Designing a minibinder against a Ferrimonas MarR regulator

The site on this MarR family DNA-binding transcriptional regulator from Ferrimonas mixes hydrophobic helix faces with charged and polar side chains. A binder has to cover the greasy surface while compensating the polar groups for any water it displaces. All structures and outcomes here were computed, and none was measured at the bench.

Target: MALERHITRRWRELPQDAGMALSYGEYDYLQTLAELGSVRLSDLALEMRVSKPTASSMVKRLQAKGLLQRNACPEDGRASLLSLSESGRTLLNRDGETYARFVGELLAGLTEPEHQQLATLLQRMVQQSQSGQR

Starting 65-residue minibinder: PEFDAAAFDRVASRAEATFQSVEEEAEEREEEELTEEEYARLIPEALVAVLSDFLRYFFHALHSQ

Computed backbone of the complex, before any changes:
């Protein structure tokens, strides 16, 4: 009871506008593109596990917002590569700072051994979630 | 709320990569192993990154309805 109320109160204190300028779908694409760098639409669609038309629709929306850019592929002038724009990278970083600050405050209440224990448990949970996938 | 398994897998994959990068940084200090103090610093940073991703994922799952 007391822990649940504490966590709920802390979540309500998160700045709504700082971390929620993007839908989760938009964030998911931008974060994925940040990790992949400069890639073709087909490669992005594969990573997102969506159809190429679905990825194209989201890319158009993000491009209209100025958050990604499209450049000609040096090796194939008919192909284009997608990457984050400067604005896209800035927004992605700002969006993440609110969550990171909140989590950092929660972790500051734990000891160093507790940090190590938590990391171990998280690694085990993550490994479990991926062991059933082929 | 609808479970987005593909999005969750991406969050989980980023978590694995984050913990792996801590191990890789230790390996890059090939002349010396990371001290307990350096390792104690890197773990909290990895936890922040991993938990922030999971928190964001679950927050949107609760609000998508």
């Amino acid at each position: 009871m007391a822990l649940e109320r504490h966590i709920t109160r802390r979540w309500r204190e998160l700045p709504q506008d700082a971390g929620m300028a993007l839908s989760y779908g938009e964030y998911d694409y931008l974060q994925t593109l940040a990790e992949l760098g400069s890639v073709r639409l087909s490669d992005l669609a594969l990573e997102m596990r969506v159809s190429k038309p679905t990825a194209s629709s989201m890319v158009k929306r993000l491009q209209a917002k100025g958050l990604l850019q499209r450049n000609a592929c040096p090796e194939d002038g008919r192909a284009s590569l997608l990457s984050l724009s400067e604005s896209g990278r800035t927004l992605l970083n700002r969006d993440g700072e609110t969550y990171a600050r909140f989590v950092g405050e929660l972790l500051a209440g734990l000891t160093e051994p507790e940090h190590q224990q938590l990391a171990t448990l998280l690694q085990r949970m993550v490994q479990q979630s991926q062991s059933g996938q082929r | 709320p609808e479970f987005d398994a593909a999005a969750f897998d991406r969050v989980a994959s980023r978590a694995e990569a984050t913990f792996q990068s801590v191990e890789e940084e230790a390996e890059e200090r090939e002349e010396e192993e990371l001290t307990e103090e350096e390792y104690a610093r890197l773990i909290p940073e990895a936890l922040v990154a991993v938990l922030s991703d999971f928190l964001r994922y679950f927050f949107h799952a609760l609000h998508s309805q």

Each round mutated the best binder so far, called the template. Mutated residues always belong to the binder.

1. Y57F and F59D changed helix 2, where Y57 rested on target Y24 and F59 grazed target Y99. The model predicted improved binding, and both mutations were kept. F57 stayed against Y24, while D59 hydrogen-bonded to Y99. A carboxylate plausibly suited that tyrosine's hydroxyl, though neither mutation was tested alone.

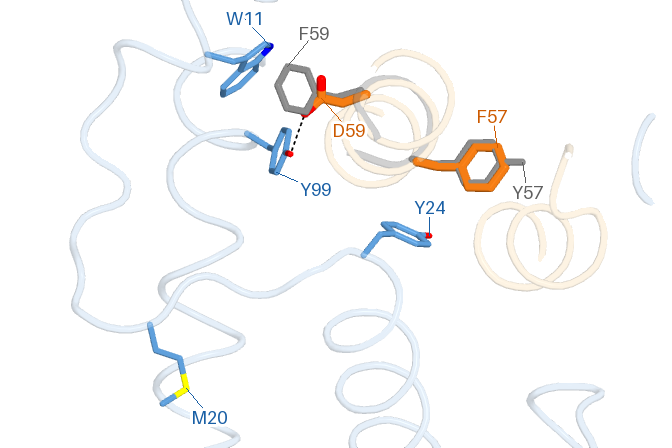
F59D and Y57F near target Y24 and Y99, with old side chains gray, new ones orange and target residues blue. The close-ups each come from a single predicted structure, whose polar contacts are dashed; the description keeps to bonds found in a majority of the models.

2. E24D, I43V, D59E and H63E came next. Binder E24 had no lasting partner, I43 touched target H115, Q116 and A119, and D59 and H63 hydrogen-bonded to target Y99 and T8, respectively. The variant gained predicted affinity and became the template. E59 bonded to both target W11 and Y99, so its longer reach may have outweighed the lost A119 and T8 contacts.

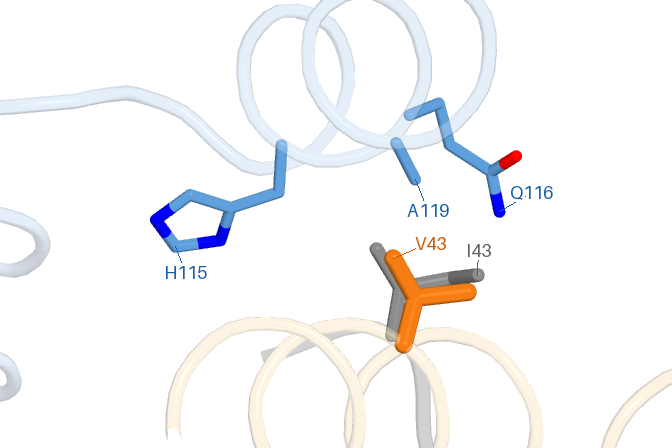
I43V beside target H115, Q116 and A119.

3. F19D and D53F replaced a ring lying against target A119, L122 and Q123 and a carboxylate hydrogen-bonded to target Y27. Predicted affinity was severely compromised, and the template stood. The model could not place this binder reliably. Burying a charge and removing a polar partner could both have contributed.

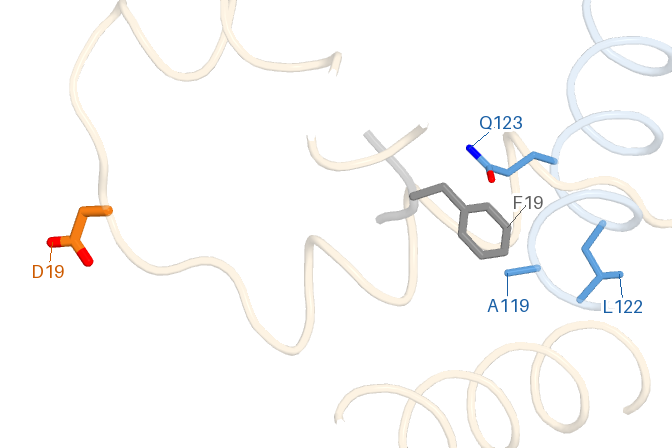
F19D overlaid on the earlier pose, near target A119, L122 and Q123.

4. S21G and P44R changed a serine with no persistent target contact and a proline touching target H115. With these introduced, predicted affinity rose, and both were carried forward. R44 still touched H115, and binder Y39 now met target Q116. Removing proline may have relaxed helix 2, though the pair was not separated.

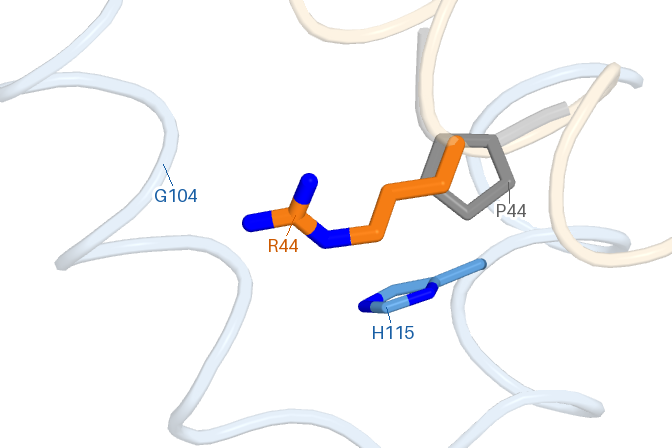
P44R near target G104 and H115.

5. A12V and F19L altered helix 1, where A12 touched target Q130 and F19 covered target A119, L122 and Q123. The model suggested essentially unchanged recognition, so neither was adopted. V12 added target V126 and L19 kept the ring's partners, suggesting that another hydrophobic side chain could serve there.

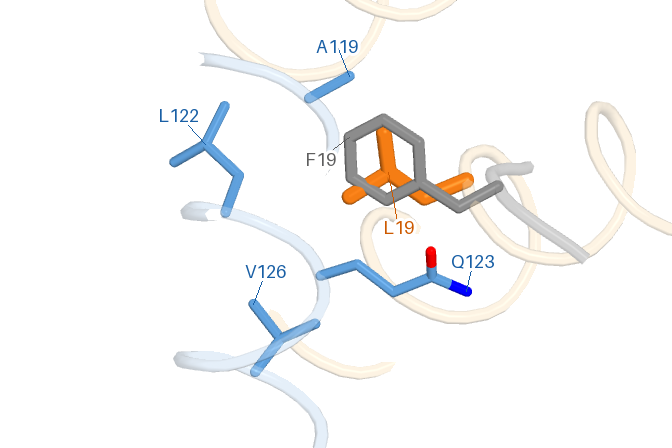
F19L against target A119, L122 and Q123.

6. A6I and A12V enlarged alanines touching target R49 and Q130, respectively. Predicted binding was down against the template, which was retained. Both contacts survived, and V12 reached target V126 while binder A15 lost it. Extra bulk may have shifted helix 1.

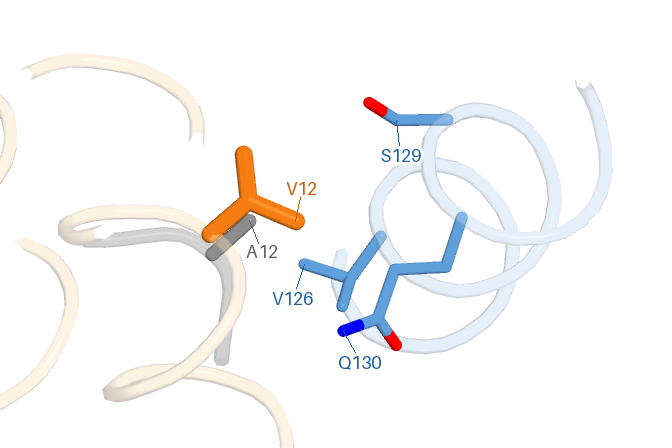
A12V beside target V126, S129 and Q130.

7. S13A and E16S removed a hydroxyl bonded to target Q130 and shortened a side chain lying on target V126. The model predicted roughly unaltered binding, and the template stayed. A13 only brushed Q130, but S16 now hydrogen-bonded to it, perhaps compensating.

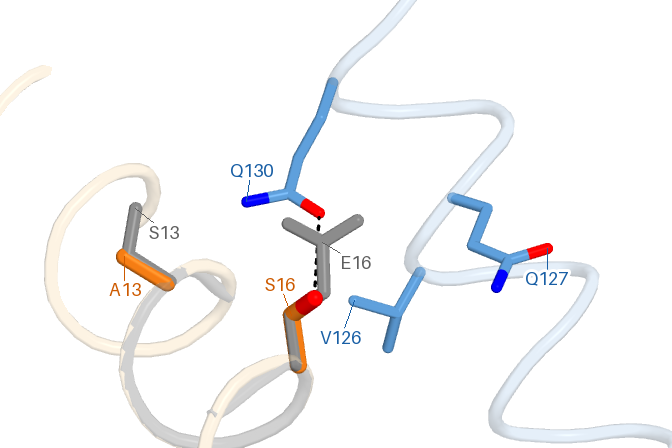
E16S and S13A near target V126, Q127 and Q130.

8. E16S and F19L together changed the residues facing target V126 and the A119, L122 and Q123 patch. Predicted affinity was about at parity, and neither was kept. L19 held the patch while S16 made only glancing contacts, suggesting that binder E16 contributed little.

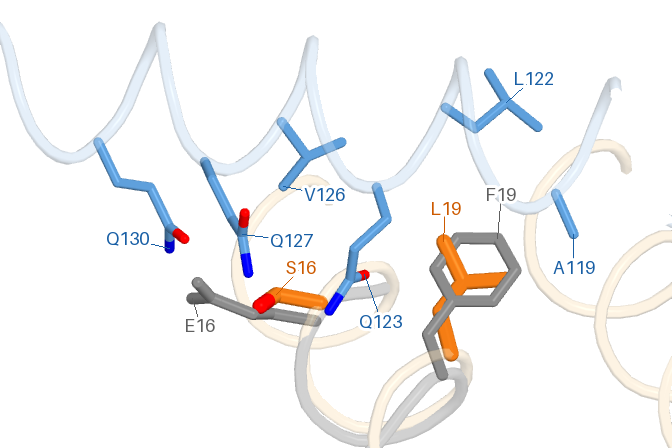
F19L and E16S near target A119, L122, Q123 and V126.

9. V11L, E23R, V48S and L51F spanned both helices. V11 grazed target Y24, E23 lacked a regular partner, V48 touched target A100, and L51 sat on target V103 and L122. Modelled affinity was badly compromised, and the set was dropped. R23 bonded to target Q123, S48 lost A100, and F51 kept leucine's partners. A hydroxyl or a bulkier ring may have fitted this nonpolar surface poorly.

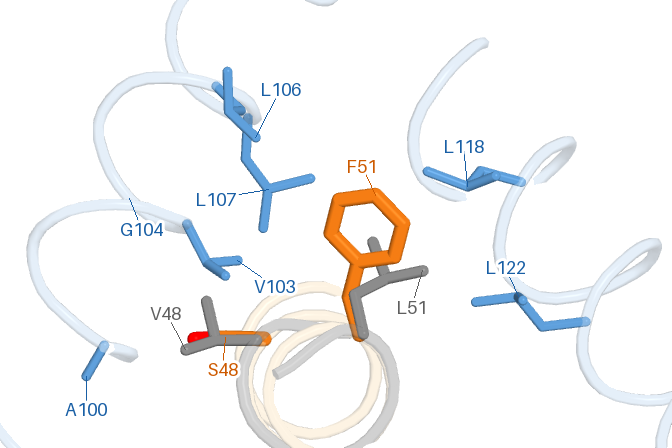
L51F and V48S near target A100, V103, L107 and L122.

10. A6Q, V43G, R56N and E59V followed. On the target, A6 touched R49; V43 touched H115 and Q116; R56 lay against Y24, Y27 and Y99 and paired with D95; and E59 engaged R12 and Y99. With these introduced, predicted affinity fell sharply, so none was kept. Q6 and G43 disengaged, and the D95 and R12 salt bridges vanished, probably explaining part of the cost.

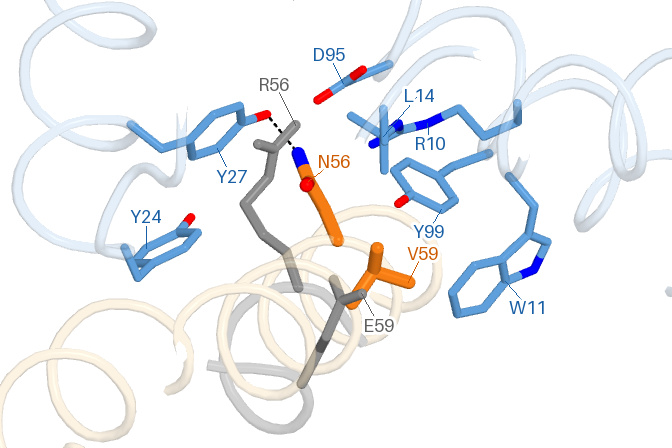
R56N and E59V near target Y24, Y27, D95 and Y99.

11. A6I and F19L revisited the contacts with target R49 and the patch around target L122. The model suggested hindered recognition, leaving the template in place. Since F19L had been tolerated in other pairings, suspicion fell on A6I, shared with round 6. Both residues kept their partners, so the contacts offered no clear explanation.

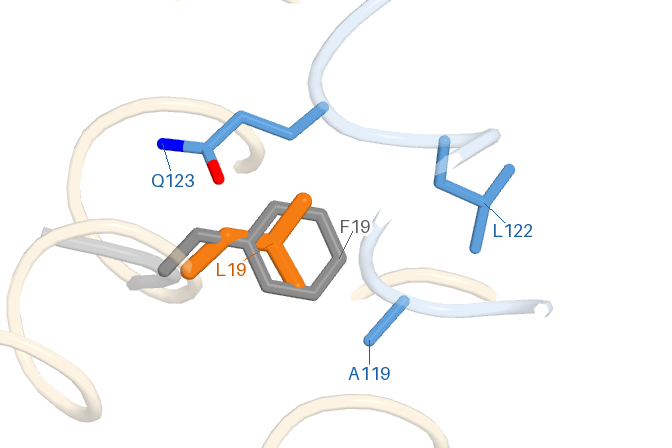
F19L beside target A119, L122 and Q123.

12. D9F and F54L replaced an aspartate bonded to target R49 and Q133 and a ring resting on target V126. Predicted binding was down, and the template remained. F9 lay against target Q130 and Q133 without the R49 salt bridge, while L54 merely skimmed target L122. Lost charge pairing or thinner packing could have been responsible.

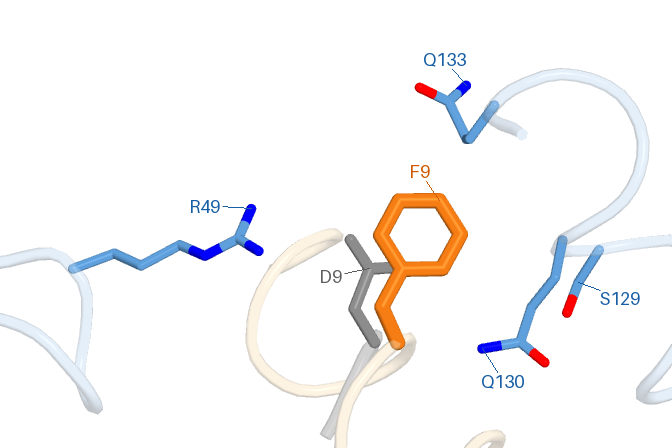
D9F near target R49, Q130 and Q133.

13. A12R and R56M changed the alanine on target Q130 and the arginine spanning target D95 and the nearby tyrosines. The model predicted greatly impaired binding, and both were discarded. Binder R12 moved onto target V126, while M56 lost target Y24 and touched D95 without a salt bridge. As in round 10, losing arginine probably mattered, although it was not isolated.

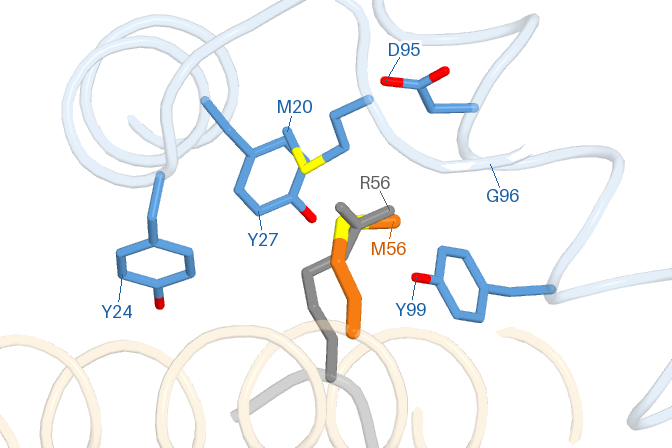
R56M among target Y24, Y27, D95 and Y99.

14. F19Y and V48F enlarged the residues on the target's L122 patch and A100. The variant suffered a large predicted affinity loss and was set aside. Y19 bonded to the target A119 backbone but left L122, and F48 reached target V103, G104 and L107. Binder Y39, A40 and V43 lost contacts, suggesting that added bulk displaced helix 2.

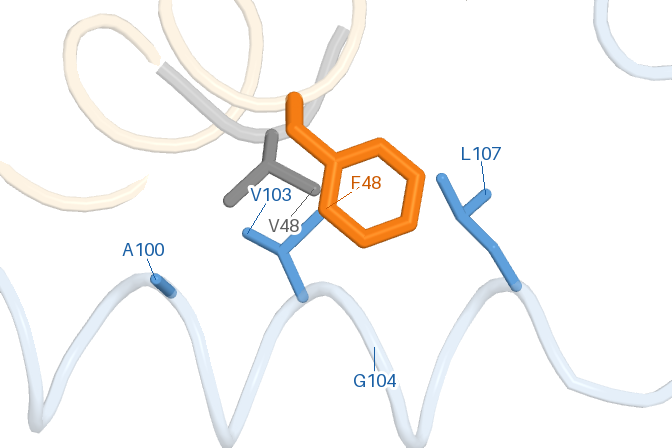
V48F near target A100, V103, G104 and L107.

15. R14Y and V43F replaced an arginine touching target Q31 and paired with E35, and a valine on target H115 and Q116. Computed affinity was heavily compromised, so the template stood. Y14 made only faint contacts, and F43 traded H115 for target A119. The missing salt bridge or crowding by either ring may have been to blame.

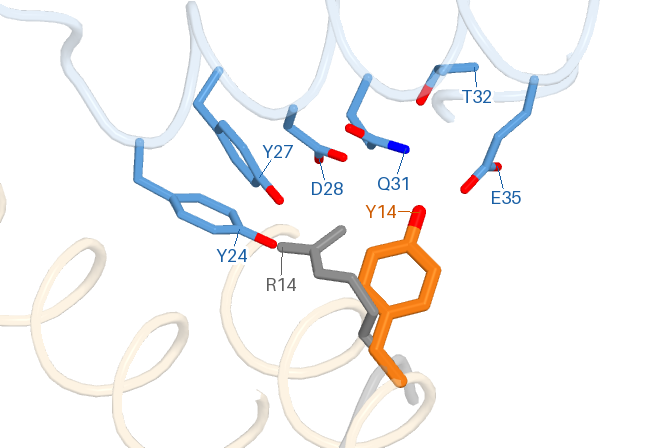
R14Y near target D28, Q31, T32 and E35.

16. A12L, R14H, L47Y and H60V came together. On the target, A12 met Q130, R14 met Q31 and E35, H60 met Y24, and L47 nestled among L107, H115, L118 and A119. With these introduced, predicted affinity fell steeply, and none was retained. Y47 added a hydrogen bond to H115, but the salt bridges to target E35 and R49 disappeared, possibly outweighing it.

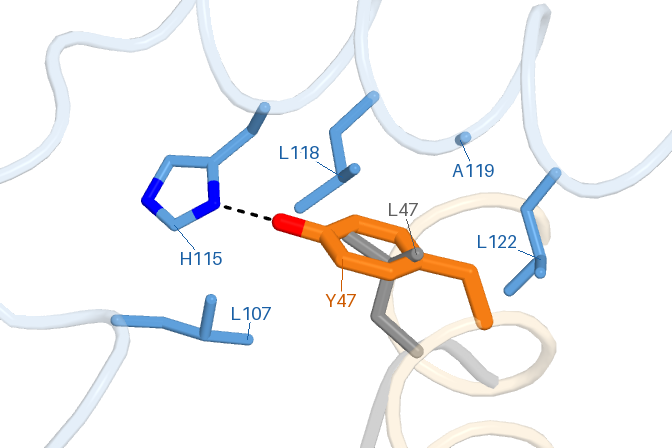
L47Y among target L107, H115, L118 and A119.

17. F19R, F54Y, L55Q and R56Y changed, respectively, the contacts with the target's L122 patch, V126, the W11/Y99/F102 cluster, and D95 with its neighboring tyrosines. The model suggested drastically hindered recognition, and the set was rejected. No trustworthy binding arrangement emerged, plausibly because hydrophobic contacts turned polar while a charge pair was removed.

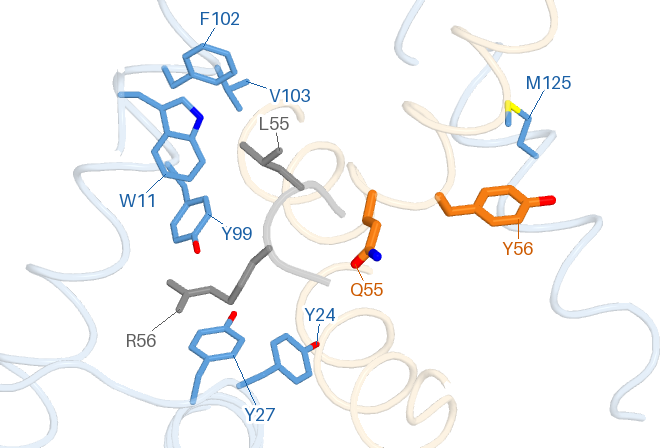
L55Q and R56Y overlaid on the earlier pose, near target W11, Y24, Y99 and F102.

The best design was the round 4 template, carrying S21G, E24D, I43V, P44R, Y57F, F59E and H63E. It was predicted to bind far better than the start.

Final sequence: PEFDAAAFDRVASRAEATFQGVEDEAEEREEEELTEEEYARLVREALVAVLSDFLRFFEHALESQ

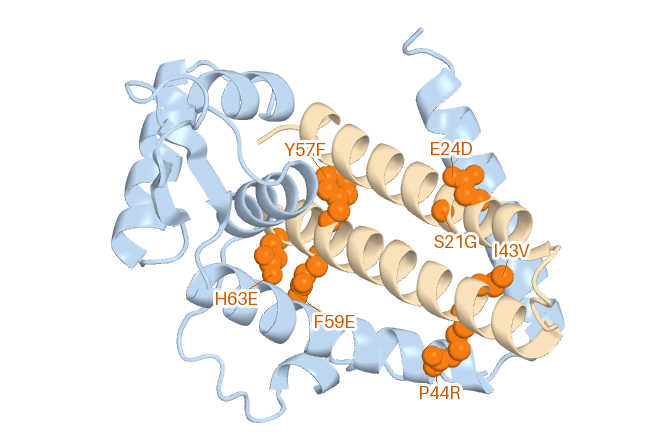
The final complex, with the target pale blue, the binder pale orange and side chains differing from the start as orange spheres.

The predictions favored a hydrophobic center built from binder F19, L47, V48, L51, F54 and L55, covering the target from W11 and Y99 across V103 and L107 to L122 and V126. Leucine also served at binder position 19. Variants that put polar groups or larger rings into this center fared much worse, although each carried several mutations.

Around the center, they favored complementary charges: binder D9, R10, R14, R56 and E59 opposite target R49, D28, E35, D95 and R12, respectively, with binder D53 and E59 hydrogen-bonding to target Y27 and Y99. Binder positions 13 and 16 looked more forgiving. On this evidence, the model favored keeping binder position 6 small and avoiding the exchange of salt bridges for neutral packing.